Q: The target is a YqcC family protein from Pseudomonadota: MRHREEIILQITDAIEGELRRLELWELHTPAPEALLSEQPFCFDTLTFTQWLQWIFLVRVRKTITNGLPLPTRSDIHPLAEHVFADLDFDSAALLKSIKRFDRAISQSPDDTGSP

The starting binder is a nanobody, numbered sequentially along its chain: QVQLVESGGGLVQAGGSLRLSCAASGRTSSLVRVGWFRQAPGKEREIVGAIDLLVSIIYYADSVRGRVTISRDYAQNTVYLQMNSLKPEDTAVYYCAASTNIDSVLVLLPETVDYWGQGTQVTVSS

Folding the sequences together gives this model.
Amino acid sequence: MRHREEIILQITDAIEGELRRLELWELHTPAPEALLSEQPFCFDTLTFTQWLQWIFLVRVRKTITNGLPLPTRSDIHPLAEHVFADLDFDSAALLKSIKRFDRAISQSPDDTGSP
Amino acid sequence: QVQLVESGGGLVQAGGSLRLSCAASGRTSSLVRVGWFRQAPGKEREIVGAIDLLVSIIYYADSVRGRVTISRDYAQNTVYLQMNSLKPEDTAVYYCAASTNIDSVLVLLPETVDYWGQGTQVTVSS
């Protein structure tokens, strides 16, 4: 596993940790039809934090554990910031972790020479 | 029931640029990821890059990183592939591809593609 992939997995653990600390981590999966939303971020069926848990974190971890290439750019933080502005919970650490994810994905992997 | 139509292919000199377009029509609201694949003669079809329509996540293959940009026009249901500093090894048929599968990995895998375009030829001469 490359060092960058290890950092990204640590960030996914931090995001999960914040979801658990905020009591937003669910024990039971949504109904299967909720996971097949026709809207961006499944807004018609899932909350944004449910999307983080059941879609986003699953995709990131699966991509890394299957040895598949990571994305080159990510810009999730502005949407998260917008969504959380209307919610009354302590979102600062969760937002920071999402921003760390965007930065880790968007960093160039070529600054140390050949990977 | 989505249709994808590529345009913008052609003959270009090495070092030149081309912009490919992928226009989507039909039930486009179901699309979650759109990308570009290419297939050179005698080679397997390979990903060039992809953009997630749900979140701002973009992937570029290593072979084209730094030379291509994927962008979208929401009003036109169109995804663009801008290719710069073209090399003879970029010669291939370029296919637009789209997926409706939201529970897949972050990269657009060929086996998860629900819709393929017809392809547009790009030829880079030396």
């Amino acid at each position: 596993m490359r060092h960058r992939e290890e950092i990204i997995l640590q960030i996914t653990d931090a995001i999960e940790g914040e979801l658990r600390r905020l009591e937003l981590w669910e024990l039971h999966t949504p109904a299967p039809e909720a996971l097949l939303s026709e809207q961006p971020f499944c807004f018609d069926t899932l909350t944004f934090t449910q999307w983080l848990q059941w879609i986003f974190l699953v995709r990131v971890r699966k991509t890394i554990t299957n040895g598949l290439p990571l994305p080159t750019r990510s810009d999730i933080h502005p949407l998260a910031e917008h969504v959380f502005a209307d919610l009354d919970f302590d979102s600062a650490a969760l937002l920071k972790s999402i921003k760390r994810f965007d930065r880790a994905i968007s960093q160039s992997p070529d600054d140390t020479g050949s990977p | 029931q989505v249709q994808l139509v590529e345009s913008g292919g052609g003959l270009v000199q090495a070092g030149g640029s081309l912009r490919l377009s992928c226009a989507a029509s039909g039930r486009t609201s179901s699309l979650v990821r759109v990308g570009w694949f290419r297939q050179a003669p005698g080679k397997e079809r390979e990903i060039v890059g992809a953009i997630d329509l749900l979140v701002s996540i973009i992937y570029y293959a290593d072979s084209v990183r730094g030379r291509v940009t994927i962008s979208r026009d929401y009003a036109q249901n169109t995804v663009y592939l801008q290719m710069n500093s073209l090399k003879p090894e970029d010669t291939a048929v370029y296919y637009c591809a789209a997926s409706t599968n939201i529970d897949s990995v972050l990269v657009l895998l060929p086996e998860t593609v629900d819709y393929w375009g017809q392809g547009t030829q790009v030829t880079v001469s030396s």

A: All structures and binding changes here are computed predictions, not laboratory measurements.

Q: What would you expect if Y59W were applied to the binder?

A: Expect much weaker binding. In the starting design, our reference, Tyr59 of CDR2 rests against target Pro69 and Pro71. Tryptophan leaves no reliable pose, perhaps because its larger ring does not fit there.

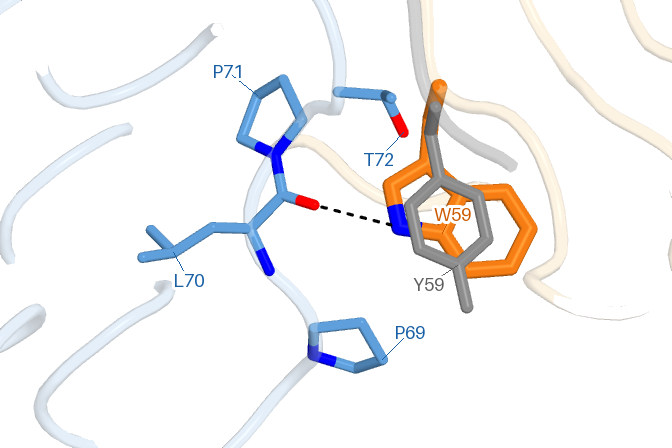
Y59W, with the old side chain gray, the new one orange, and target Pro69, Leu70, Pro71 and Thr72 blue. Only one of the repeated predictions is pictured each time, with dashes for its possible hydrogen bonds; the description keeps to bonds found in a majority of the models.

Q: How would you describe the impact of Y59N?

A: Strongly negative, the prediction says. The binder cannot be placed with confidence. Aromatic rings stack well on prolines, and small, polar asparagine probably cannot replace that surface.

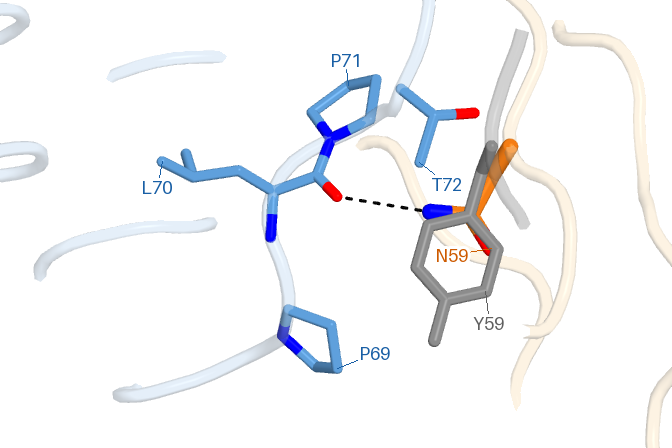
Y59N beside target Pro69, Leu70, Pro71 and Thr72.

Q: Does S56K raise binding?

A: It doesn't; it lowers predicted binding. Ser56 in CDR2 lies against target Asp75, their backbones hydrogen-bonded. Lysine might seem a natural partner for aspartate, but no dependable pose emerges, so the cause is unclear.

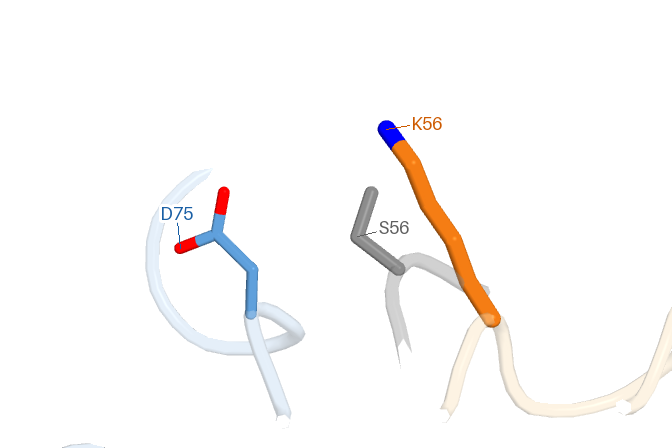
S56K beside target Asp75.

Q: What happens when the binder carries I57M?

A: Predicted binding improves, and this mutant becomes the reference. Ile57 in CDR2 touches target Pro71, Ser74 and Ile76. Methionine keeps the first two and trades Ile76 for Phe56 and Phe101, suggesting that its longer, flexible chain reaches an aromatic pocket. Elsewhere, binder Arg27 gains a salt bridge to target Glu38 and binder Ile58 a hydrogen bond to target Thr72, while contacts with target Phe41 and Asp75 fade.

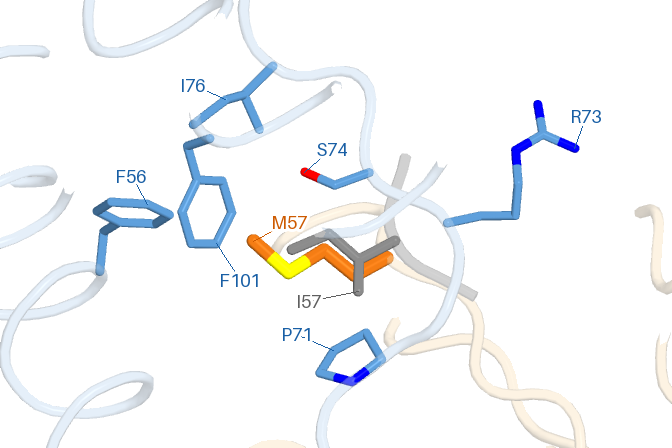
I57M among target Phe56, Pro71, Ser74, Ile76 and Phe101.

Q: Does combining M57K, Y59H, D103W and V107R compromise binding relative to the reference?

A: Yes, severely in the prediction, which offers no trustworthy pose. Charges replace binder Met57, by the target's phenylalanines, and CDR3's Val107, against target Leu68. The binder also loses Tyr59 and gains bulk at Asp103, which only grazes target Arg59. No single change can be blamed.

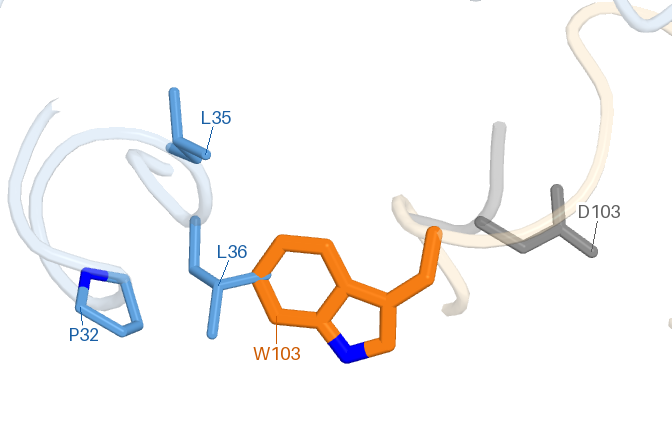
D103W overlaid on the reference pose, near target Pro32, Leu35 and Leu36.

Q: What would you expect from S56D, Y59R, S104D and L106E together?

A: Expect far weaker binding, with the binder's position uncertain. In the reference, CDR3's Leu106 nestles against target Arg59, Val60 and Pro71, and its Ser104 touches target Lys62. Acids could suit those basic neighbours, but burying glutamate or losing binder Tyr59 may cost more.

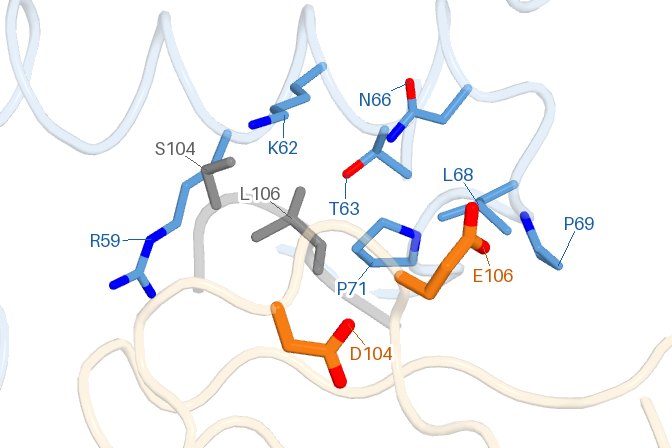
L106E and S104D overlaid on the reference pose, near target Arg59, Lys62, Thr63 and Pro71.

Q: How would you describe the impact of R27Y, Y59W, S104R and L106F?

A: Very negative, as modelled, with no reliable pose. Y59W is already damaging alone and could suffice. Removing the salt bridge to target Glu38 and enlarging binder Leu106 may add to the loss.

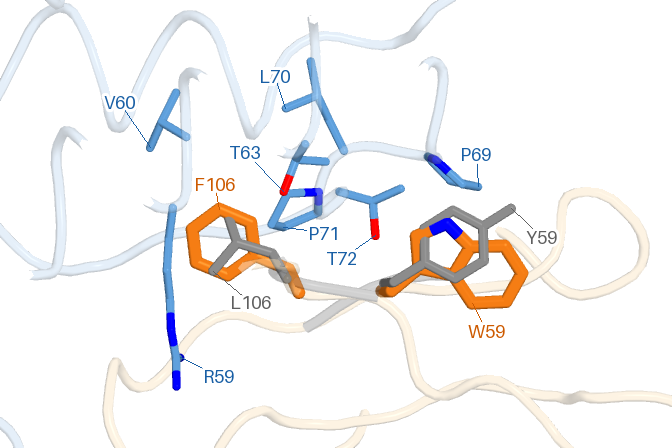
L106F and Y59W near target Arg59, Val60, Pro69 and Pro71.

Q: Does S104R alone raise binding?

A: No, predicted binding falls. Arginine keeps serine's contact with target Lys62 and adds target Val58, while binder Arg65 gains a hydrogen bond to target Ser108. However, the salt bridge to target Glu38 disappears, and a positive charge near Lys62 may be unwelcome.

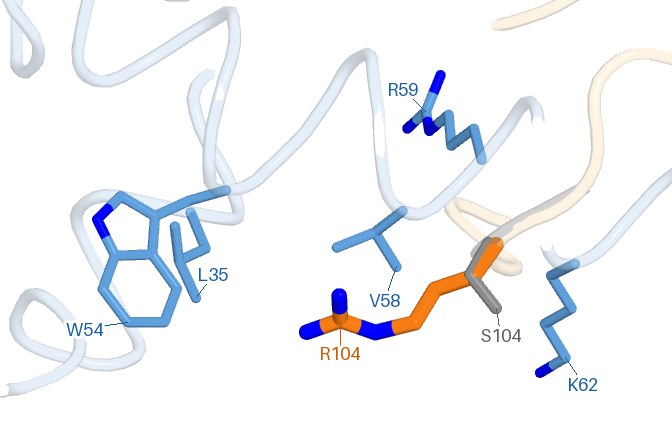
S104R near target Val58, Arg59 and Lys62.

Q: What happens with S104I?

A: Computed binding deteriorates. Isoleucine loses target Lys62 and only brushes target Arg59, and the same salt bridge goes. Since charged and hydrophobic replacements both do worse, serine's small size may be what matters.

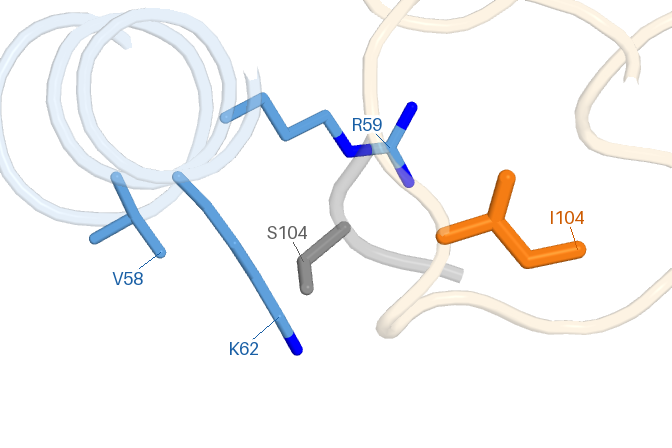
S104I near target Val58, Arg59 and Lys62.

Q: Do S30R, R33E, M57S and V107D compromise binding?

A: Yes, the predicted loss is large, and no convincing pose remains. R33E in CDR1 should relieve repulsion from target Arg59, and binder Ser30 scarcely reaches target Glu38. Likelier culprits are shrinking binder Met57 and putting a charge against target Leu68, though neither is isolated.

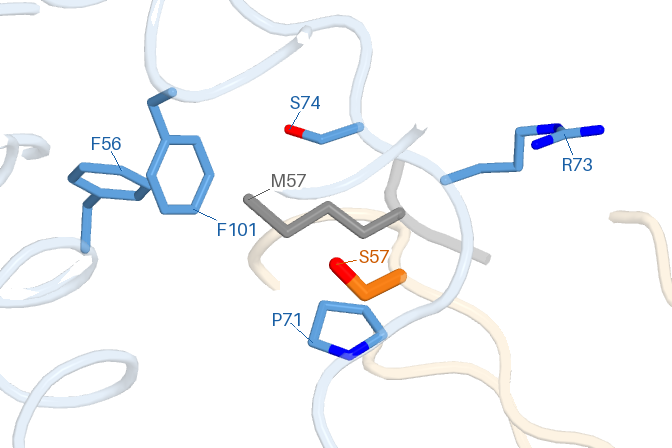
M57S among target Phe56, Pro71, Ser74 and Phe101.

Q: What would you expect from M57I, Y59T, V105Q and L109I?

A: Expect much weaker binding, without a dependable pose. This undoes the helpful methionine, removes the tyrosine ring and alters two CDR3 residues beside target Leu68. Lost hydrophobic packing is a plausible explanation.

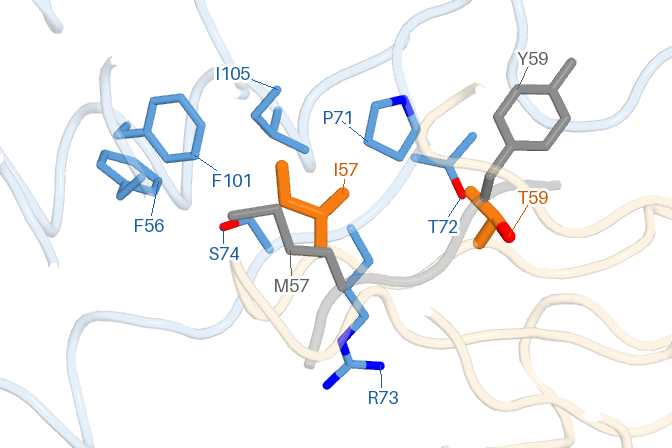
M57I and Y59T near target Phe56, Pro71, Thr72 and Phe101.

Q: How would you describe the impact of S29G, R33Q, N101D and V105P?

A: Positive, by prediction, and this mutant becomes the reference. Binder Gln33 removes a like charge near target Arg59. Where binder Val105 touches target Lys62 and Leu68, proline meets Thr63 and Leu68, and its backbone hydrogen-bonds to Arg59, as does that of binder Ser104. Binder Gly29 hardly reaches target Glu38, and binder Asp101 makes no steady contact.

Packing against target Leu35 and Pro40 appears, while the Glu38 salt bridge is lost, so that bridge seems dispensable. Better accommodation of target Arg59 may explain the gain, but no change earns the credit alone.

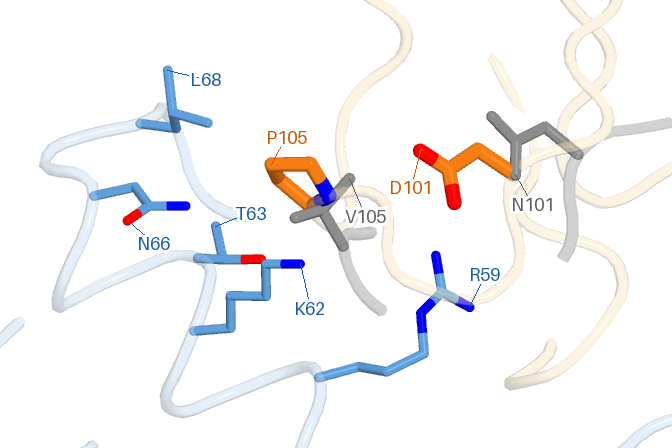
V105P and N101D, with target Arg59, Lys62, Thr63 and Leu68.

Q: Do G29S, L54F, I58H and L106K raise binding?

A: They don't; predicted binding drops sharply, and the pose becomes uncertain. In the reference, binder Leu54 hydrogen-bonds to target Trp51 through its backbone, and binder Ile58 pairs with the backbone of target Thr72 and Arg73. New rings might disturb these bonds, while lysine brings charge into the largely hydrophobic site of binder Leu106.

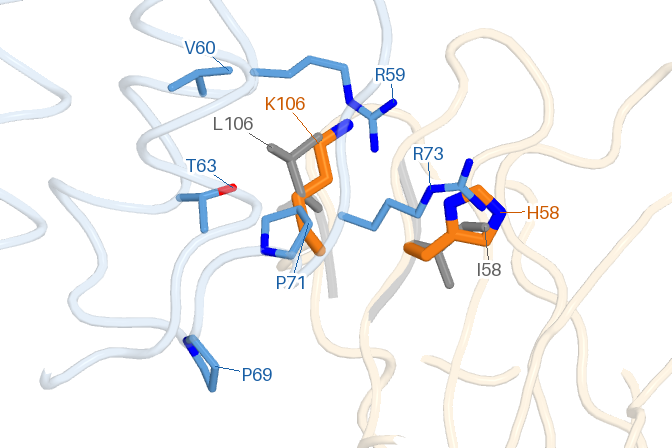
L106K and I58H overlaid on the reference pose, near target Arg59, Val60, Pro71 and Arg73.

Q: What happens when the binder carries M57T?

A: Modelled binding deteriorates. Threonine retains target Pro71 and Ser74 but loses Phe56 and Phe101, apparently being too short. Binder Val55 picks up target Phe56 without making up the difference.

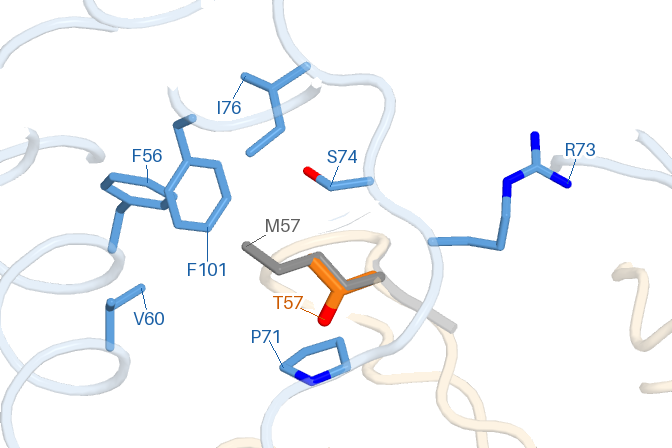
M57T among target Phe56, Pro71, Ser74 and Phe101.

Q: Does P105F compromise binding?

A: No, it roughly matches the reference in predicted binding, and proline stays. Phenylalanine keeps proline's contacts and adds target Lys62 and Asn66. That may be offset by binder Tyr59 losing target Thr72 and binder Val107 losing target Pro69.

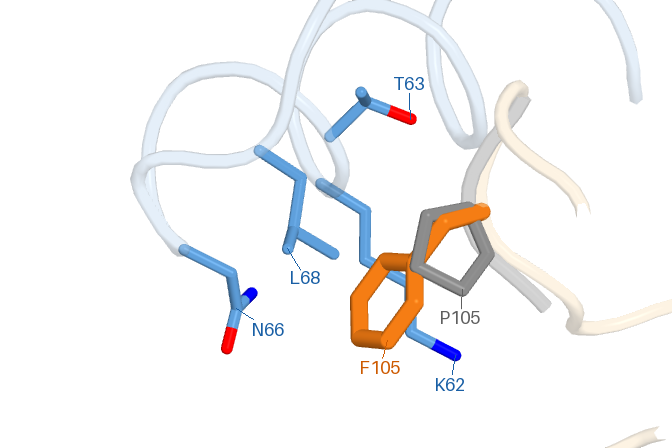
P105F beside target Lys62, Thr63, Asn66 and Leu68.

Q: What would you expect from G29S, S56G, M57I and P105V?

A: Expect far weaker binding. Binder Gly56 gives up serine's contact with target Phe41, binder Val105 lacks the backbone bond to target Arg59, and contacts around target Thr72 rearrange. Isoleucine reaches both target Phe56 and Phe101 here, so reach alone cannot explain methionine's advantage. The individual effects cannot be separated.

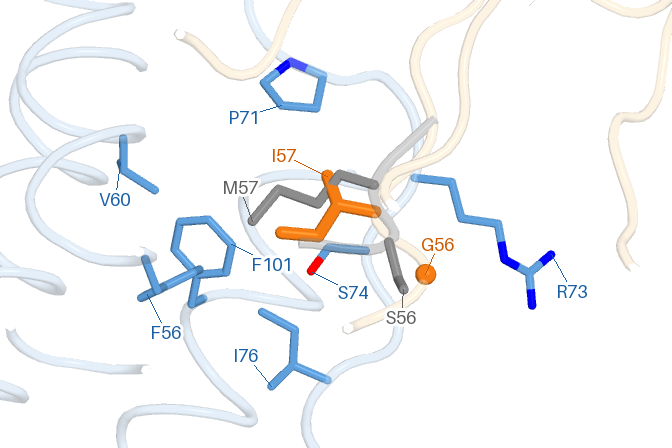
M57I and S56G, with target Phe56, Pro71, Ile76 and Phe101.

Q: Which design is best overall?

A: The one carrying S29G, R33Q, I57M, N101D and V105P. It is predicted to bind far better than the start, with moderate confidence in its interface: QVQLVESGGGLVQAGGSLRLSCAASGRTGSLVQVGWFRQAPGKEREIVGAIDLLVSMIYYADSVRGRVTISRDYAQNTVYLQMNSLKPEDTAVYYCAASTDIDSPLVLLPETVDYWGQGTQVTVSS

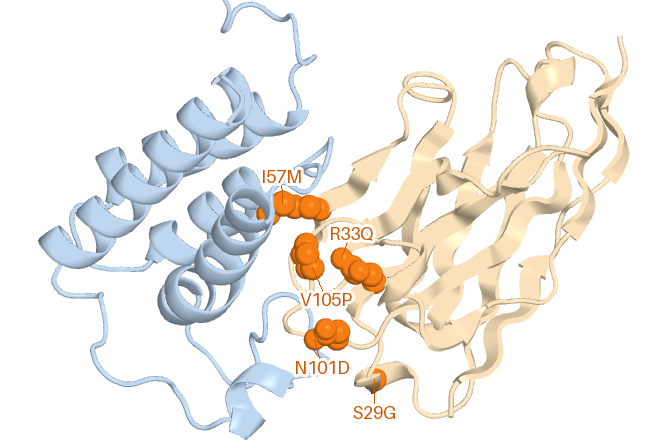
The final complex, with the target pale blue, the binder pale orange and the changed side chains as orange spheres.

Q: What does this target want from a binder?

A: The predictions favor an interface carried by CDR2 and CDR3. In CDR2, they prefer flexible, hydrophobic Met57 against target Phe56 and Phe101, and the ring of Tyr59 against target Pro71. Binder Ile58 supplies backbone pairing, and binder Asp52 a salt bridge to target Arg59.

In CDR3, they favor small Ser104 and either proline or phenylalanine at 105, with backbones bonded to target Arg59. Hydrophobic Leu106, Val107 and Leu109 cover the target's Val60, Leu68, Pro69 and Pro71, although these binder positions change only in combinations.

They argue against replacing binder Tyr59, shortening Met57, enlarging Ser104 or putting lysine at 56. More tentatively, they disfavor charges at binder positions 57, 106 and 107, and a positive side chain facing target Arg59.